The target was a Rap1a immunity protein domain-containing protein from Gammaproteobacteria.

Target sequence: MLYVALSVGVSFQAVAAGMTNAEFLELDNSYKKFWIQGAMYALGHVAAAKSKETGKCVIDWYFGDKRAERNSLILASMEKYPSSYPSAIFIALTERECGTYHK

Starting binder sequence: SKEELFDFVDKKLVDVKDDFLDFLDGLDPNDSDEIDFKKLVKFFNKVFDDIEDEVKVKFNSDELLKLLKFNKKVAMYGVTQLVKDLNN

Nothing was measured in the lab: a prediction model supplied the structures, and its assessment of the interface decided each outcome.

The first step changed the binder's Leu13 to Phe and Phe70 to Lys, and the pair ranked far lower than the starting design. Leu13, in helix 1, had rested against the target's Phe34 and Gln37, with a backbone hydrogen bond to Tyr41, while Phe70, in helix 3, had touched target Phe12. The variant could not be placed reliably, so neither substitution could be singled out.

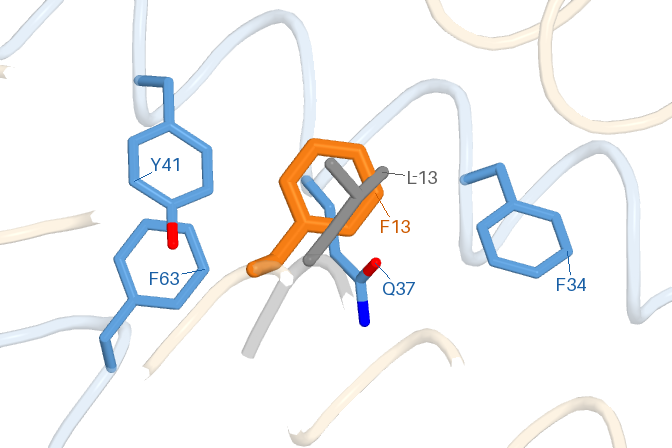
Leu13 to Phe, with the old side chain in gray, the new one in orange, and target Phe34, Gln37, Tyr41 and Phe63 in blue. In every panel, a dashed line is a polar contact in that particular model; the description keeps to bonds found in a majority of the models.

Phe70 to Gly, made alone on the starting design, was predicted to weaken binding greatly. No dependable complex emerged. Glycine removed the ring that had met target Phe12, and its flexibility may also have unsettled helix 3.

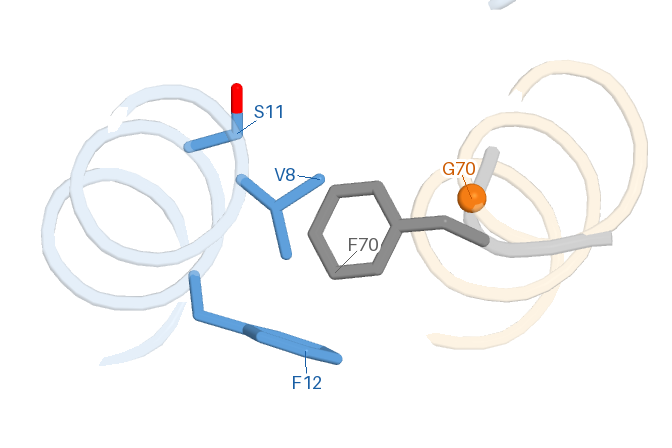
Phe70 to Gly, overlaid on the earlier pose near target Val8, Ser11 and Phe12.

Pairing Leu13 to Phe with Glu63 to Leu also ranked far lower, leaving the binder's placement uncertain. Glu63, in helix 3, had made no consistent contact with the target. Both variants carrying Phe13 fared badly, hinting that the ring was too bulky there, but it was never tested alone.

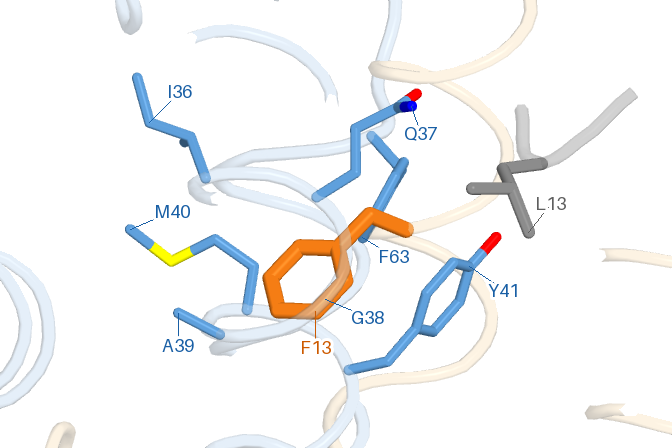
Leu13 to Phe, overlaid on the earlier pose beside target residues including Gln37, Gly38, Tyr41 and Phe63.

Leu86 to Ala, near the end of helix 3, left the ranking about the same. Leucine had reached the target's Val46, Ile91 and His102; alanine kept Val46 and formed a backbone-to-backbone hydrogen bond with target Lys103. Binder Val83 also met Val46, while binder Phe70 left target Phe12. Gains and losses may have balanced, and the starting design remained the current lead.

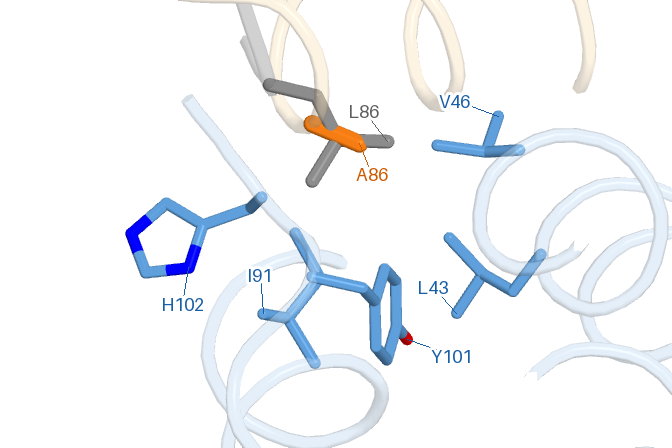
Leu86 to Ala among target Leu43, Val46, Ile91, Tyr101 and His102.

The next step combined Phe20 to Gln with Leu86 to His, and predicted binding weakened sharply. Phe20, in helix 1, had lain against the target's Tyr41, His45 and Ile59. Both substitutions put polar groups at largely hydrophobic contacts, a plausible cost, although there was no trustworthy structure to inspect.

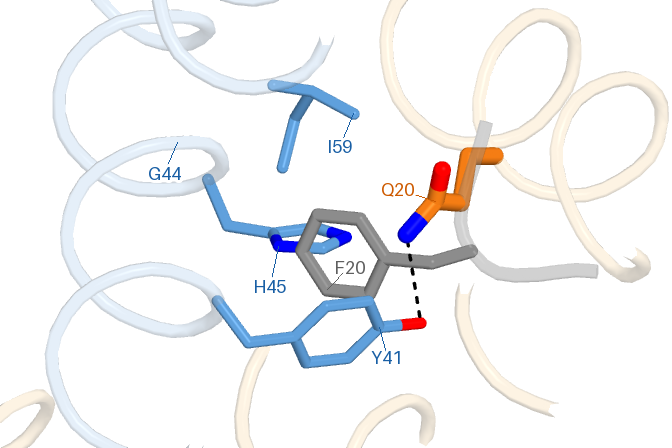
Phe20 to Gln beside target Tyr41, Gly44, His45 and Ile59.

Changing Leu24 to Tyr in helix 1 ranked far below the current lead. Leucine had touched the target's His45, Ala48 and Gly55, and tyrosine lost Gly55. Binder Phe23 also parted from His45, and backbone hydrogen bonds disappeared between binder Lys17 and target Tyr41 and between binder Asp25 and target Lys52. The larger side chain may have disturbed the seating of the helix.

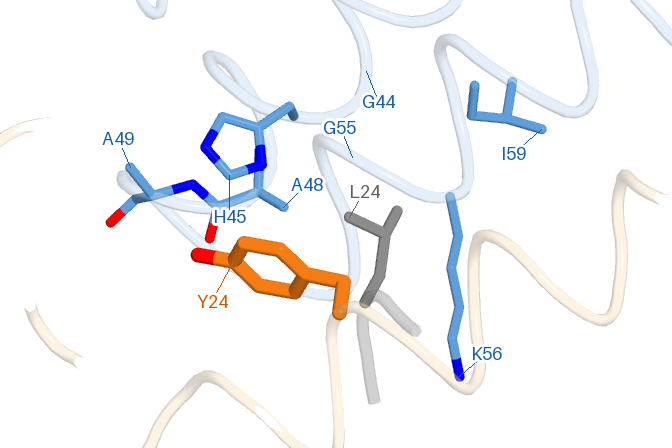
Leu24 to Tyr, with target residues including His45, Ala48, Gly55 and Ile59.

Leu24 to Phe likewise ranked far lower. The ring kept leucine's partners and added the target's Gly44 and Ile59, while binder Asn71 reached target Tyr31, so the contacts alone did not explain the drop. Together with tyrosine, it suggested that this site suited a branched aliphatic side chain better than a rigid ring.

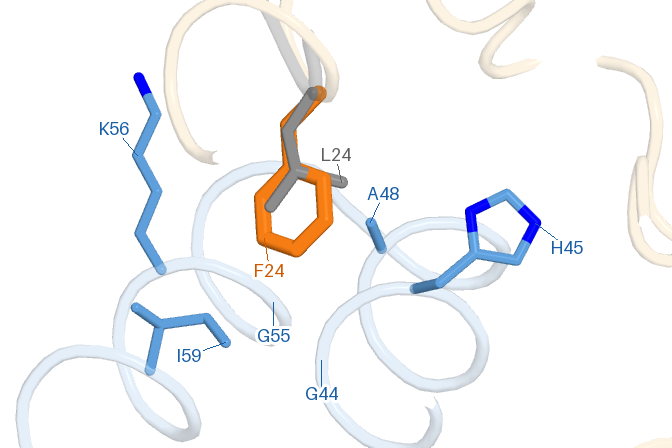
Leu24 to Phe near target Gly44, His45, Ala48, Gly55, Lys56 and Ile59.

Ala75 to Phe, in helix 3, was predicted to strengthen binding greatly. Alanine had touched target Phe34, whereas the ring extended across the target's Gln37, Gly38 and Tyr41, and binder Val74 picked up Phe34. Glycine leaves an open patch on a helix surface, and the ring probably filled that space next to Tyr41. This variant became the current lead.

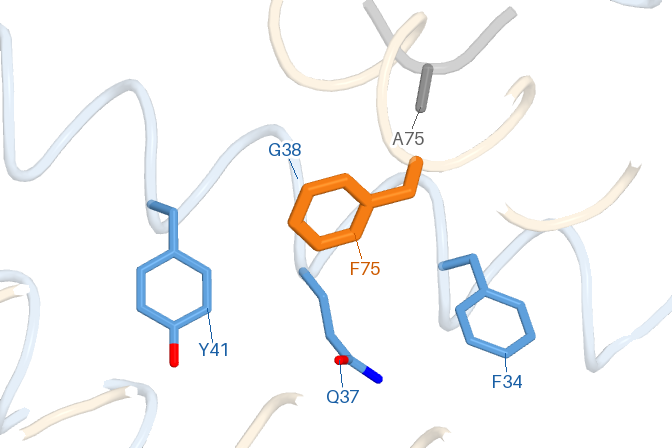
Ala75 to Phe alongside target Phe34, Gln37, Gly38 and Tyr41.

On that background, Tyr77 to Pro ranked lower. In the current lead, this helix 3 tyrosine had contacted the target's Phe12, Gln13, Ala16 and Trp35 and hydrogen-bonded to the Ala16 backbone. Proline made no lasting contact. Binder Val74 and Asp36 lost contacts too, despite new links from binder Asp25 and Leu27 to target Lys56 and Lys52, respectively. Proline interrupts a helix's backbone hydrogen bonds, which may have contributed.

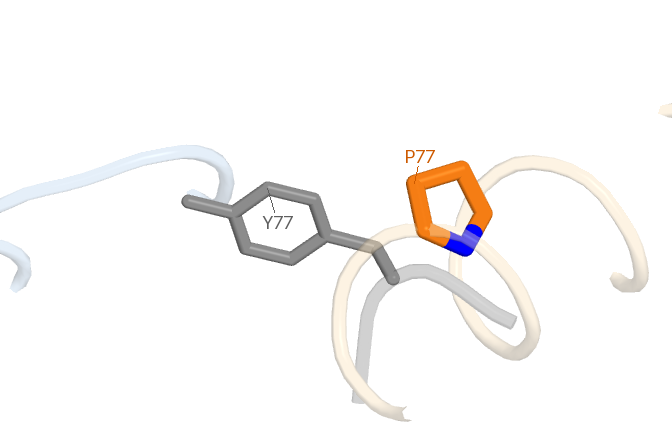
Tyr77 to Pro, with the old binder overlaid on the new pose and no target residue near enough to draw.

With Asp25 to Trp in helix 1, the design ranked far lower. Asp25 had shared a backbone hydrogen bond with target Lys52, and the variant had no reliable position on the target. A small acidic residue plausibly suited the neighborhood of target Lys52 and Lys56 better than a bulky aromatic one.

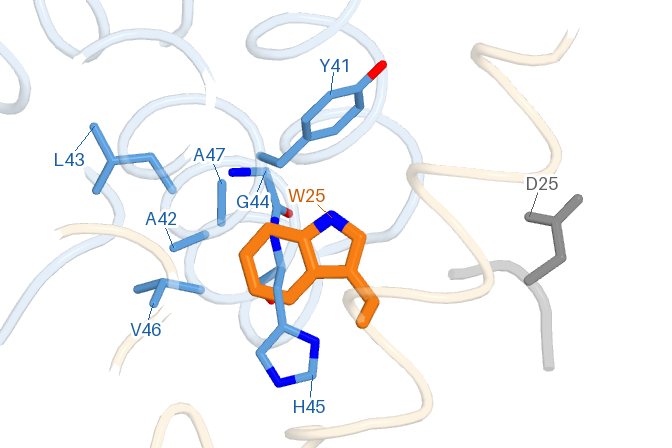
Asp25 to Trp, overlaid on the earlier pose with the target stretch from Tyr41 to Ala47.

Leu86 to Ala, now in the presence of Phe75, ranked higher. Alanine again kept target Val46 and gave up Ile91, this time forming a backbone hydrogen bond with target His102. Binder Leu27 and Asp36 lost touch with target His45. These shifts offered no clear explanation, but the earlier neutral result suggested that the benefit depended on context. Ala86 joined Phe75 in the current lead.

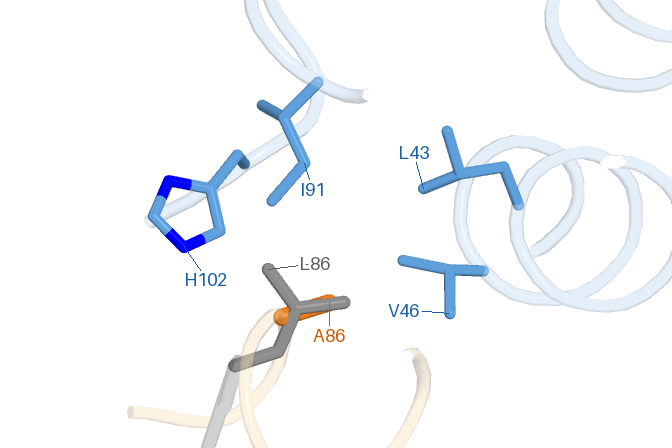
Leu86 to Ala next to target Leu43, Val46, Ile91 and His102.

In helix 2, Phe37 to Tyr was predicted to weaken binding. Either ring only grazed target His45, so the interface gave no evident reason. The added hydroxyl might have been awkward within the binder's own fold.

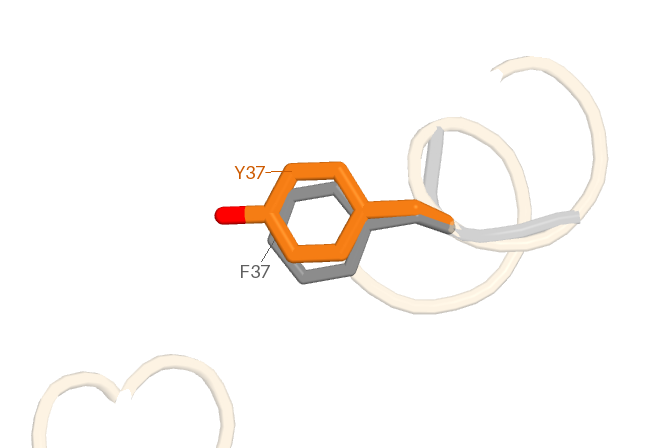
Phe37 to Tyr, with no target residue close enough to appear.

Phe20 to His ranked below the current lead. Histidine retained the ring's contacts with target Tyr41 and Ile59, and binder Leu27 gained a backbone hydrogen bond to target Lys52. With the partners unchanged, the likely cost was a smaller, more polar ring against a hydrophobic surface.

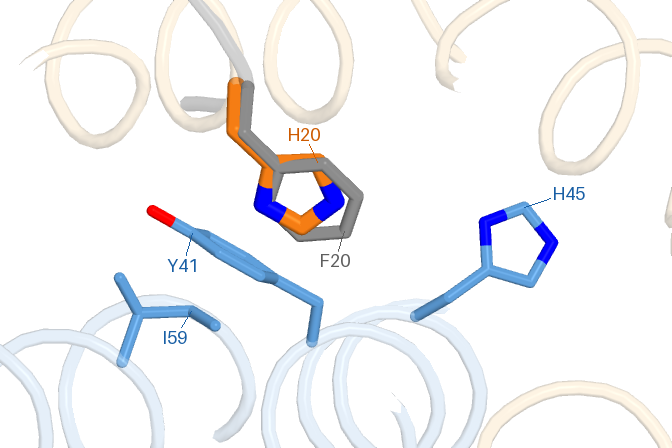
Phe20 to His beside target Tyr41, His45 and Ile59.

Phe20 to Met lowered the ranking as well. Methionine stayed against target Tyr41 but exchanged Ile59 for His45. Binder Val16 and Asn71 gained contacts, while binder Asp10 lost its hydrogen bond to target Gln37. Hydrophobicity alone seemed insufficient here, and phenylalanine's broad, flat shape probably mattered too.

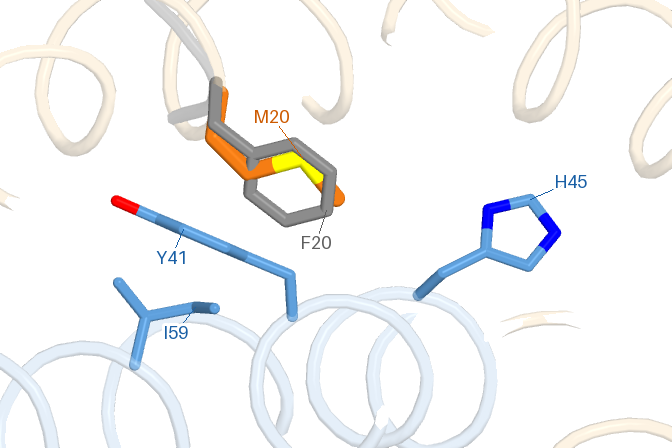
Phe20 to Met with target Tyr41, His45 and Ile59.

Making Phe20 to Leu together with Gly78 to Leu produced a large predicted loss of binding. The model found no convincing arrangement for the complex. Gly78, in helix 3, had lightly brushed the target's Trp35, Gly38 and Ala39, so leucine may have crowded a close approach between helices. That effect could not be separated from losing the Phe20 ring.

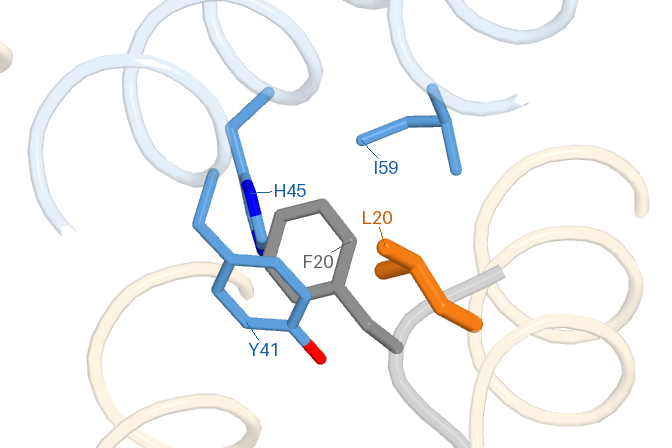
Phe20 to Leu near target Tyr41, His45 and Ile59.

A step combining Phe6 to Glu with Tyr77 to Lys ranked higher, and both substitutions were kept. In helix 1, Phe6 had leaned on target Ser30; glutamate hydrogen-bonded to that serine and touched target Phe34, perhaps a better match for a polar spot. Lys77 gave up tyrosine's extensive contacts and only skimmed target Tyr31 and Trp35. Binder Val16 met target Tyr41 and binder Gln81 met Trp35, while binder Phe70 and Val74 left target Phe12. Neither substitution could take sole credit, but Tyr77 was dispensable in this pairing, suggesting that proline's earlier cost lay in the backbone.

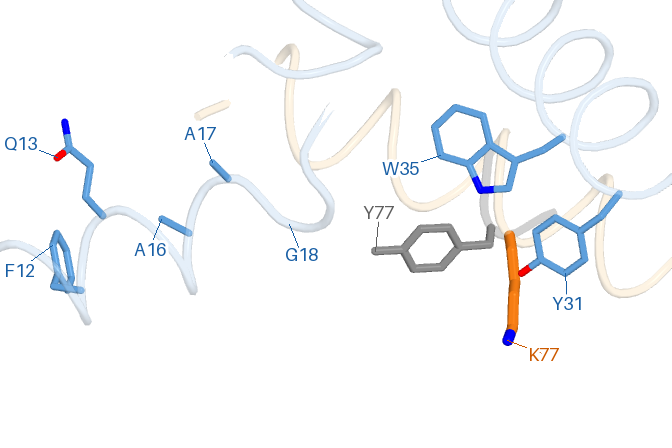
Tyr77 to Lys, with target residues including Phe12, Gln13, Ala16, Tyr31 and Trp35.

The best design overall carried Phe6 to Glu, Ala75 to Phe, Tyr77 to Lys and Leu86 to Ala. It ranked far higher than the start, with a confidently predicted interface.

Final binder sequence: SKEELEDFVDKKLVDVKDDFLDFLDGLDPNDSDEIDFKKLVKFFNKVFDDIEDEVKVKFNSDELLKLLKFNKKVFMKGVTQLVKDANN

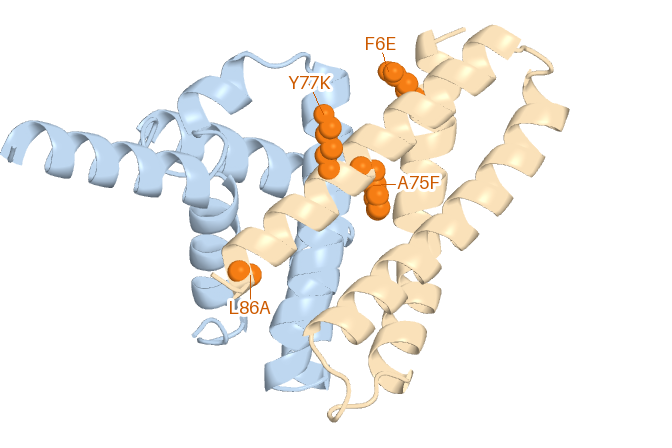
The whole final complex, with the target in pale blue, the binder in pale orange and side chains that differ from the start as orange spheres.

The predictions favored a binder that covered the target helix from Ser30 to Ala48 with well-fitted hydrophobic side chains. The clearest gain came from phenylalanine at binder position 75, over target Gly38 and beside Tyr41. Phenylalanine was also preferred at position 20, against target Tyr41 and Ile59, and leucine at 24, against target His45 and Ala48. Binder Leu13, Leu40, Val74, Val79 and Leu82 extended this surface. Around it, binder Asp10 and Lys17 formed salt bridges with target Arg67 and Asp60, respectively, and binder Asp85 hydrogen-bonded to target Ser87, though these polar positions were never varied.

Once Phe75 was present, the predictions also favored a small alanine at binder position 86, followed by Glu6 and Lys77 as a pair. They disfavored aromatic rings at 24, tryptophan at 25, tyrosine at 37, and helix-disrupting glycine at 70 or proline at 77. Extra bulk at 13 and 78 looked risky as well, although that evidence came only from paired substitutions.